A minibinder and its variants against an L,D-TPase domain protein

We start with an 84-residue minibinder that rests its third and fourth helices against a largely loop-built surface and runs its tail alongside a target strand. The target is an L,D-TPase catalytic domain-containing protein from Pseudomonadota.

Here is the target: MGPPPHLTPPTLDLSRPAERLVIDKSERRLTVFQDADARASFPIALGFTPEGDKQREGDGKTPEGLFHINRRNGASAYHLSLGIDYPQPDDVARARAAGVSPGGDIFIHGQPNSIGARITLAHDWTAGCIAVSNAVIEDLWQIVAIGTPVEIRP

And here is the starting design: DRLKRLVRRAKRLYRLYRRYGDERYLRRVVRIARYIDRRFLGEDISEASFLENFRNPYIFPAWVEYVLYYVYGDPKYGKYIVVN

Structure prediction before any mutation:
């Protein structure tokens, strides 16, 4: 008799799509949902000045809010990259009112190719992207399609 | 030793890149990094990857720590890394 089901940690089903991703900035976790269940949670690194919602290019912040995957880059300098649709119209409008660029090109991605698959950087090191291990981005690459919701929480 | 001299030269050039924003300094850093990569690490990471990575100021110092950790095996060099 195996352990009771509620004591067995959930795992990703790589044959089924991710329903949505939730990034908890304060906890530094990315959680994958499949079939309404939180299936797995992974550590992440954020932008180098992570507190608060991104306001402008170069501020080192990871944006907050509800986004969708809109790009896939298999030739990334960070192994594999899944892009989100930041900036959205309200981000653009806010930045314009402040006389600055909102930035862009925010991805969930792996580790820098220059330091390879052997290590994972432990600190918040991006310019605003969300970094995971290369193993994690390989799993996400397999199950995350264009249009997948990504919620980024404070 | 030769690796440490190359690393010091790369660090000097990287400081100039950071001070002036001149990509010519970054390209010189990347030429050194690719030489170190092939000669001391047995790897052949692309110029494009090194250029893109090293525009991020946190990656170049982490790469230096990685190189020194890998070649000398001294745990003092590993402050930015978690071994997979």
């Amino acid at each position: 008799m195996g352990p009771p089901p509620h004591l067995t940690p959930p795992t990703l089903d790589l044959s089924r799509p991710a329903e949505r991703l939730v990034i908890d900035k304060s906890e530094r976790r990315l959680t994958v949902f499949q079939d309404a269940d939180a299936r797995a949670s992974f550590p992440i690194a954020l932008g180098f000045t992570p507190e608060g919602d991104k306001q402008r290019e170069g501020d080192g912040k990871t944006p907050e809010g509800l986004f969708h995957i809109n790009r896939r880059n298999g030739a990334s300098a960070y192994h594999l990259s899944l892009g989100i649709d930041y900036p959205q119209p309200d981000d653009v409008a806010r930045a314009r009112a402040a006389g600055v660029s909102p930035g862009g090109d925010i991805f969930i991605h792996g580790q820098p190719n220059s330091i390879g698959a052997r290590i994972t950087l432990a600190h918040d090191w991006t310019a605003g992207c969300i970094a995971v291990s290369n193993a994690v981005i390989e799993d996400l690459w397999q199950i995350v399609a264009i249009g997948t919701p990504v919620e980024i929480r404070p | 030793d030769r690796l440490k001299r190359l690393v010091r030269r790369a660090k000097r050039l990287y400081r100039l890149y950071r001070r002036y924003g001149d990509e010519r300094y970054l390209r010189r850093v990347v030429r050194i990094a690719r030489y170190i990569d092939r000669r001391f690490l047995g790897e052949d990471i692309s110029e494009a990857s090194f250029l893109e990575n090293f525009r991020n100021p946190y990656i170049f110092p982490a790469w230096v720590e990685y190189v020194l950790y890998y070649v000398y095996g001294d745990p003092k060099y590993g402050k930015y890394i978690v071994v997979n």

The binder's helix 3 meets target A77 and the loop from P112 to S114. Helix 4 covers a more hydrophobic patch that includes target I115, I119 and W125, while the tail pairs backbone to backbone with target R118, T120 and A122. All the structures and outcomes we will discuss are computed, so take them as plausible predictions that no measurement has checked. Each mutant is made from the best design so far, the incumbent, and judged against it.

1. Let's begin with N53Q. Binder N53, in helix 3, hydrogen-bonds to the backbone of target A77, N113 and S114 and to the S114 side chain, and rests against P112. The predicted interaction loses strength against the incumbent. Glutamine keeps most of those bonds but misses the N113 backbone, and binder S49 loses its own bond to N113. The amide is the same, so the extra methylene probably upsets a close fit.

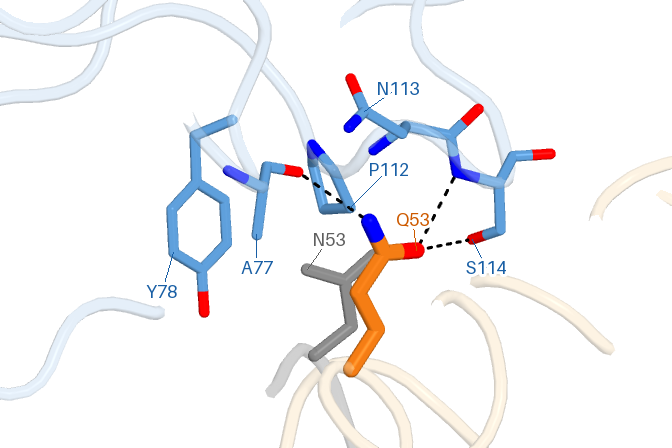
N53Q, with the old side chain in gray, the new one in orange, and target A77, Y78, P112, N113 and S114 in blue. In every panel, a dashed line is a polar contact in that particular model; a bond that most other predictions lack is treated as absent in the text.

2. Next is N56S, in the loop after helix 3, where the asparagine hydrogen-bonds to the backbone of target W125. The verdict is reduced predicted binding. Serine makes no lasting contact with the target. Its hydroxyl can form hydrogen bonds, but it likely cannot reach this partner.

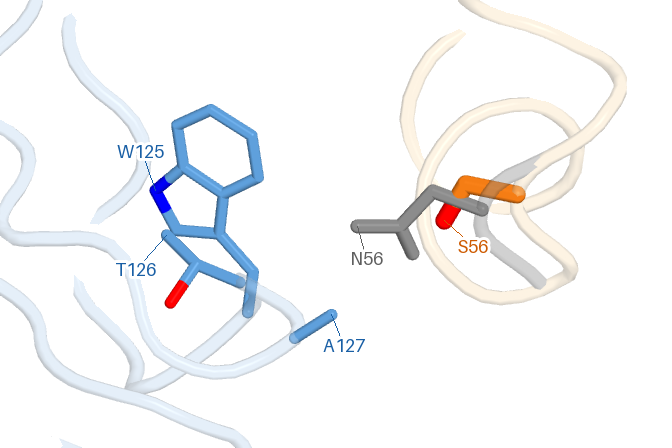
N56S beside target W125, T126 and A127.

3. Now take E52Q. Binder E52, in helix 3, leans on target A77. The edit is a loss for modelled binding. Glutamine leans on A77 too, so the contacts don't explain the result. With the shape nearly unchanged, we might suspect the missing negative charge.

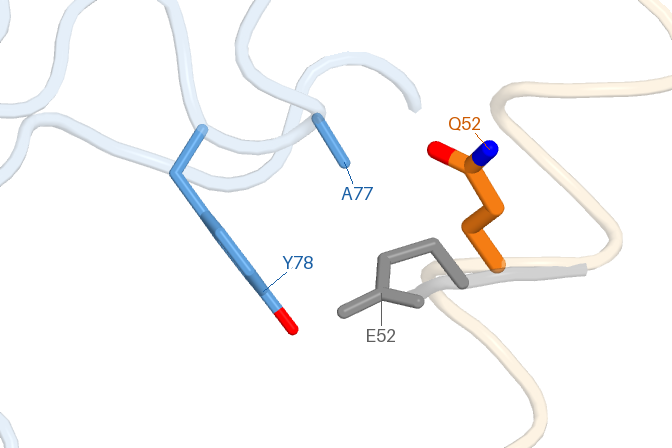
E52Q beside target A77 and Y78.

4. N53H puts a ring in place of the amide that links target A77 to N113 and S114. The computed interaction loses a great deal of strength against the incumbent. Histidine still bonds to A77 and S114 and adds contact with Y78, but the bond to the N113 backbone goes. So do the bonds from binder S49 to target N113 and from binder Y66 to target R118. The ring seems to fit only at its neighbours' expense.

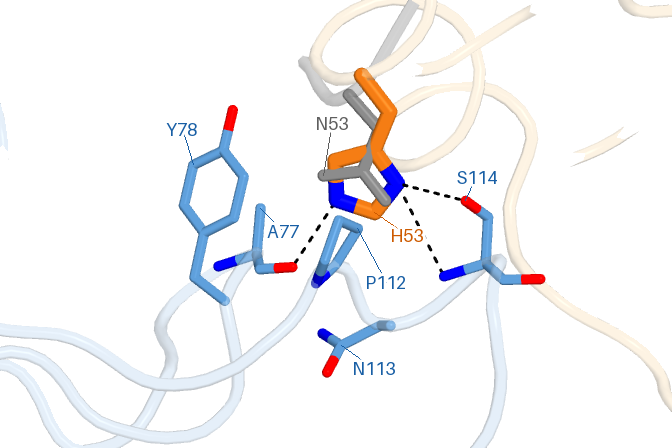
N53H among target A77, Y78, P112, N113 and S114.

5. With I45S we move to the loop before helix 3, where isoleucine lies against target N113 and S114. The verdict is reduced binding in the prediction. Serine trades that packing for a hydrogen bond to the N113 backbone, and binder N84 loses its bond to the backbone of target T120. A new hydrogen bond has to compete with water, and here it apparently does not repay the lost packing.

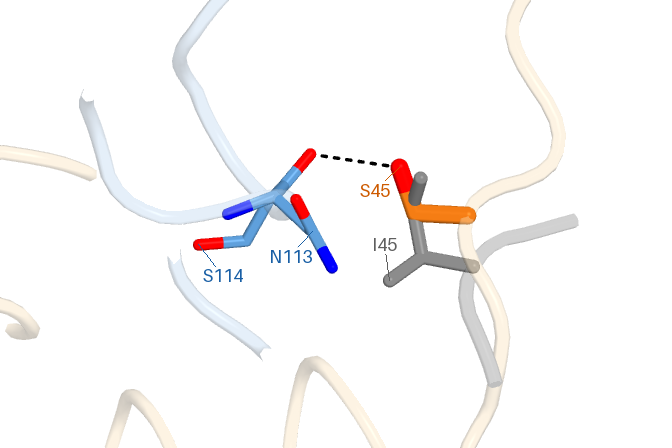
I45S beside target N113 and S114.

6. N53V swaps the asparagine bonded to target A77, N113 and S114 for a branched hydrocarbon. This is a loss for predicted binding. Valine nestles against target A77, Y78 and P112, but its side chain cannot hydrogen-bond, which probably leaves the loop's polar groups without a partner.

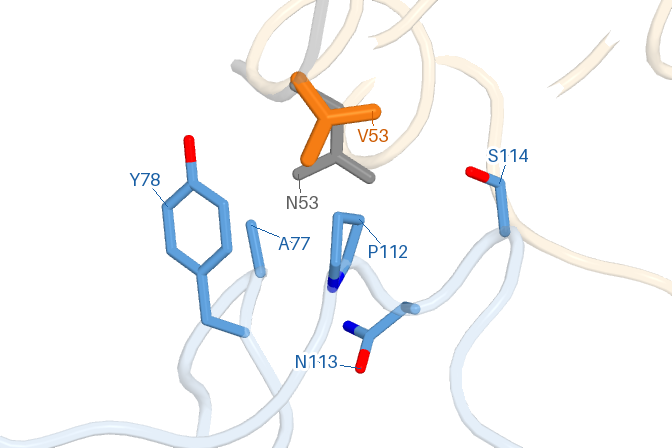
N53V among target A77, Y78, P112, N113 and S114.

7. S49A/E52G makes two edits in helix 3, where S49 hydrogen-bonds to target N113 and E52 touches target A77. The modelled interaction is far weaker than the incumbent's. Neither new residue keeps a steady hold on the target, and glycine may also loosen the helix. Because the edits come together, we cannot divide the cost between them.

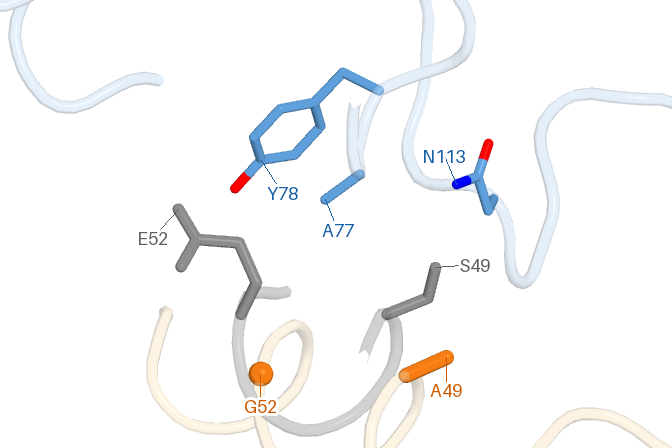
S49A/E52G with target A77, Y78 and N113.

8. N53A/N84L acts on two separate regions. Binder N53 bonds to target A77, N113 and S114, while the terminal N84 pairs with the backbone of target R118 and bonds to I119 and T120. The pair is a large loss for predicted binding. The mutant cannot be placed reliably on the target, so we have no new contacts to read. Removing both amides plausibly loosens both regions, though neither edit is tested alone.

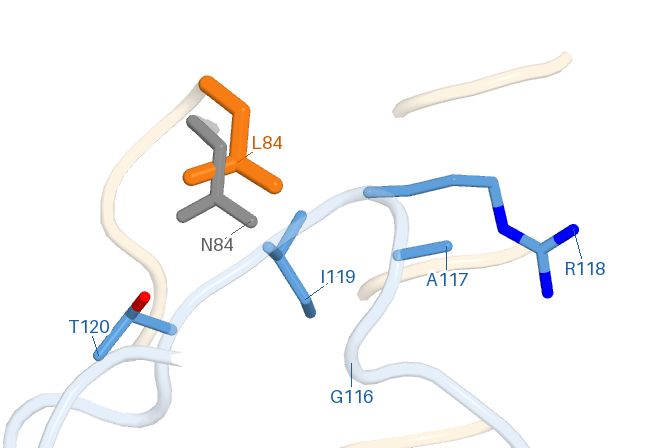
The N84L edit with target G116, A117, R118, I119 and T120.

9. N53E brings a longer, charged side chain to the site between target A77 and the N113 and S114 loop. The expected interaction loses strength against the incumbent. Glutamate bonds to N113 and S114 but not to the A77 backbone, and binder S49 and N84 lose bonds to target N113 and I119, respectively. An amide both donates and accepts hydrogen bonds, whereas a carboxylate only accepts. Taken with the other edits here, this suggests that asparagine's length and chemistry both matter.

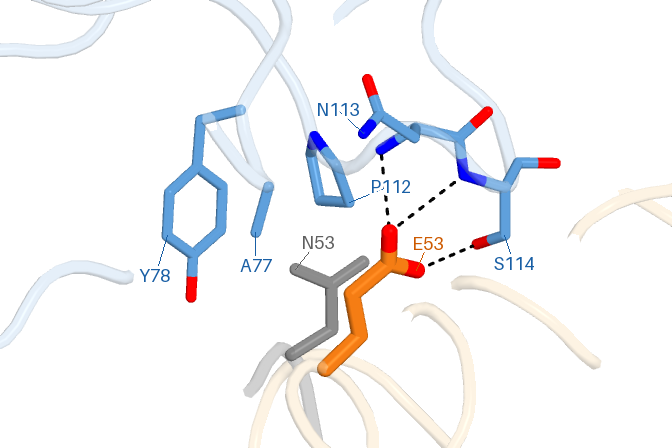
N53E among target A77, Y78, P112, N113 and S114.

10. Consider S49D, at the helix 3 serine that touches and hydrogen-bonds to target N113. The verdict is improved predicted binding, and this mutant becomes the incumbent. Aspartate keeps the hold on N113 and also reaches target A77, although binder N84 gives up its bond to the T120 backbone. A somewhat larger polar group probably spans these two target loops better.

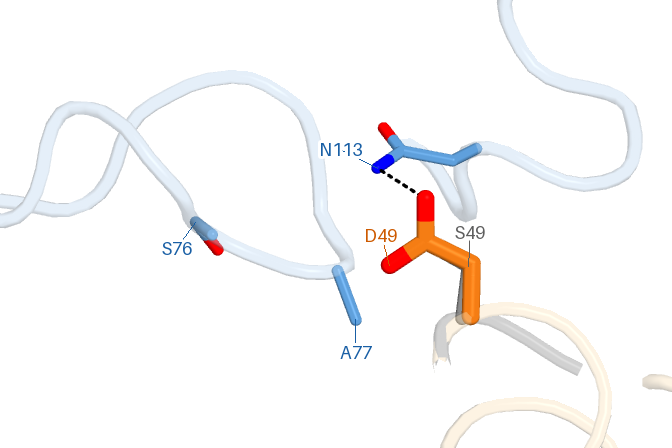
S49D with target S76, A77 and N113.

11. On top of S49D comes D37V/G78T, in helix 2 and the loop before the binder's strand. Neither original residue has a steady target contact. The pair is a gain for computed binding, and both edits are carried forward. The new residues make no steady contact either, yet the interface shifts. Binder W63 gains a bond to the backbone of target S114, Y66 meets G116, and Y70 meets I119. Meanwhile binder L41 loses a backbone hydrogen bond to target R118, E43 loses its salt bridge to R118, and I45 leaves N113. The effect looks indirect, perhaps a reseating of helix 4, and we cannot credit either edit alone.

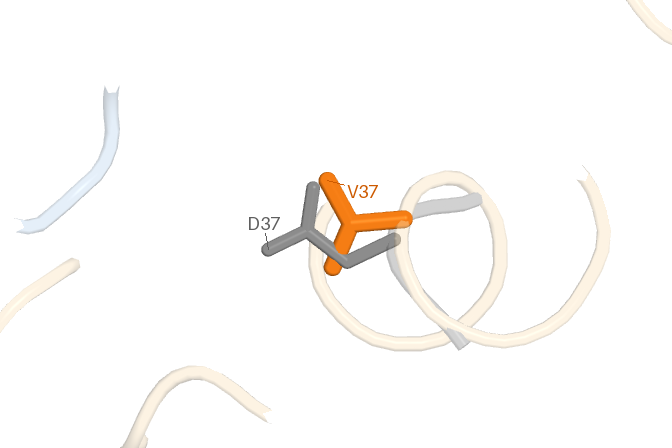
The D37V edit, with no target residue near enough to be drawn.

12. E52R reverses the charge of the helix 3 residue resting on target A77. The predicted interaction loses strength against the incumbent. Arginine still touches A77, but binder D49 lets go of target N113, and F50 of S114. Gains elsewhere, including the return of the salt bridge from binder E43 to target R118, do not compensate. Together with E52Q, this hints that an acidic residue suits the position.

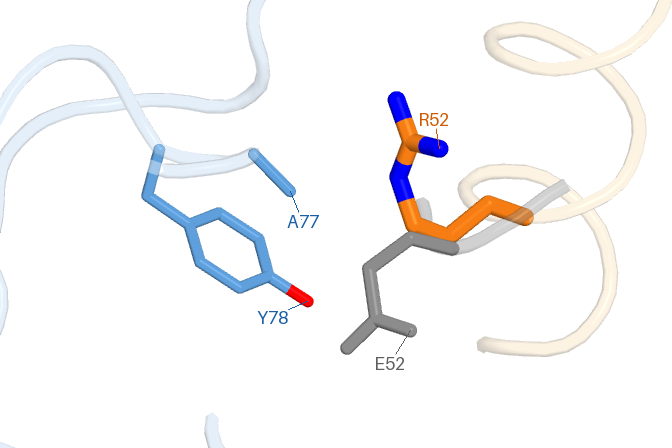
E52R beside target A77 and Y78.

13. V83A takes us to the binder's strand, where valine sits against target I119. The verdict is reduced modelled binding. Alanine only grazes R118 and I119. Binder N84 and E43 pick up contacts, but A62 loses target L121 and Y66 loses G116. Valine likely serves both to cover I119 and, being beta-branched, to favor the strand's extended shape.

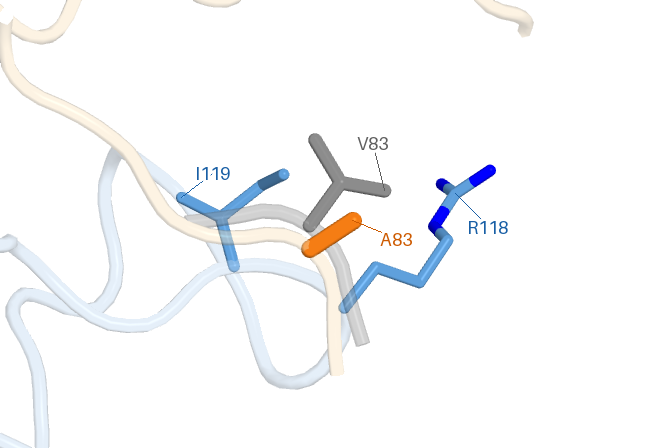
V83A beside target R118 and I119.

14. In helix 4, I59F replaces an isoleucine tucked among target Y78, P112 and W125. The edit is a large loss for predicted binding. Phenylalanine keeps P112 but exchanges the aromatic partners for I115 and L121. Both side chains are hydrophobic, so shape is the likely issue: the flat ring seems unable to sit where the branched chain does.

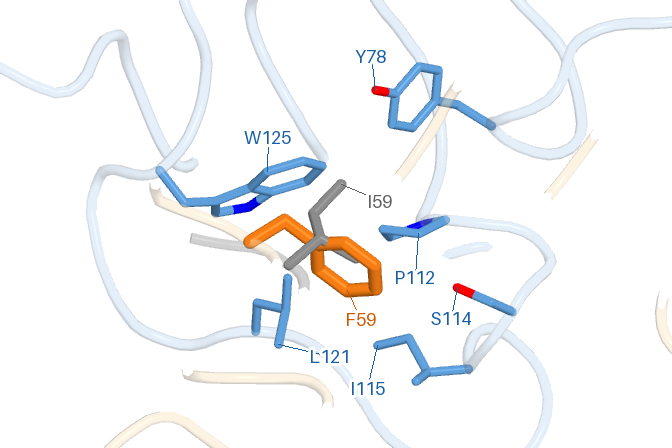
I59F among target Y78, P112, I115, L121 and W125.

15. One turn along, we have W63Q. The tryptophan covers target S114 and I115 and bonds to the S114 backbone. The computed interaction falls far below the incumbent's in strength. Glutamine keeps those contacts and even adds a bond to the S114 side chain, but binder A62, Y66 and Y70 lose touch with target L121, G116 and I119, respectively. The broad indole probably helps seat the whole helix.

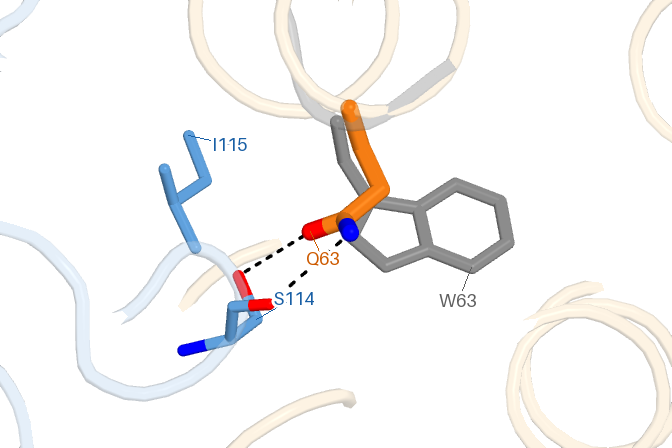
W63Q beside target S114 and I115.

16. Y70E changes a helix 4 tyrosine that lies against target I119. The verdict is improved predicted binding, and the edit joins the incumbent. Glutamate only brushes R118 and I119, and binder N84 loses its packing against R118, so the contacts offer no clear explanation. A longer-range attraction to the positive R118 is possible, but no salt bridge is seen.

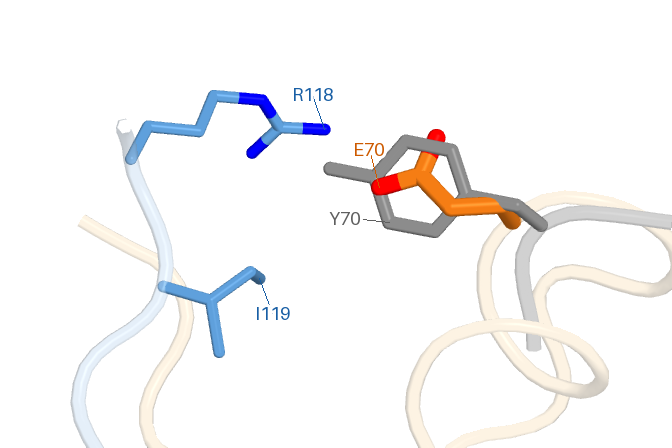
Y70E beside target R118 and I119.

17. A62F enlarges a helix 4 alanine that touches target L121. This is a large loss for expected binding. Phenylalanine keeps L121 and adds W125, so lost contacts are not the explanation. Perhaps the ring crowds a spot where alanine lets the helix lie close.

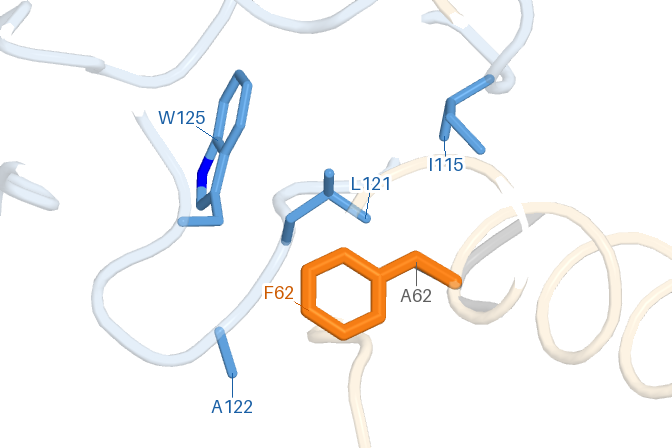
A62F among target I115, L121, A122 and W125.

The best design overall is therefore mutant 16, which carries D37V/S49D/Y70E/G78T. It is predicted to bind far better than the starting design, and its interface is modelled with confidence.

Here is its sequence: DRLKRLVRRAKRLYRLYRRYGDERYLRRVVRIARYIVRRFLGEDISEADFLENFRNPYIFPAWVEYVLYEVYGDPKYTKYIVVN

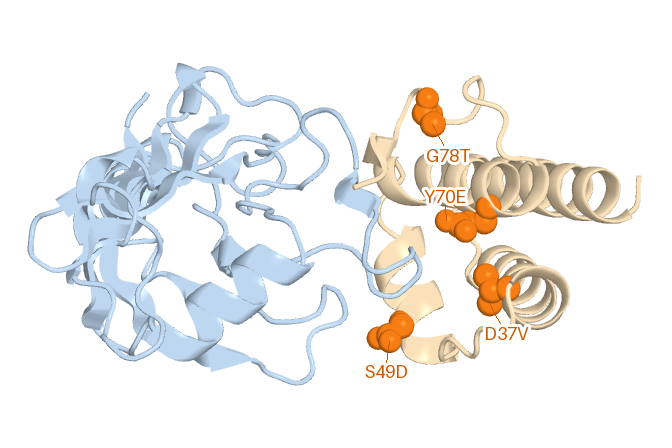
The whole final complex, with the target in pale blue, the binder in pale orange, and the side chains that differ from the start as orange spheres.

So what does this target want from a binder? Around target A77, N113 and S114, the predictions favor closely fitted polar groups: asparagine at binder position 53, aspartate at 49 and glutamate at 52, with isoleucine packing nearby at 45. They also prefer an asparagine at 56 that can reach the backbone of target W125.

Along helix 4, they favor hydrophobic side chains of particular sizes: branched isoleucine at 59, small alanine at 62 and broad tryptophan at 63. Binder Y58 and Y66 also line the interface, though neither is varied. The tail keeps its backbone pairing with target R118, T120 and A122, with valine preferred at 83 against I119 and asparagine retained at 84. Glutamate at 70, and valine at 37 together with threonine at 78, are favored for reasons that appear indirect.

The predictions argue against replacing binder N53, putting bulky rings at 59 or 62, removing the acid at 52, and shrinking the side chains at 45, 56, 63 or 83. They also suggest judging any added contact by what it disturbs, because on this surface a side chain can touch more of the target while the design as a whole fares worse.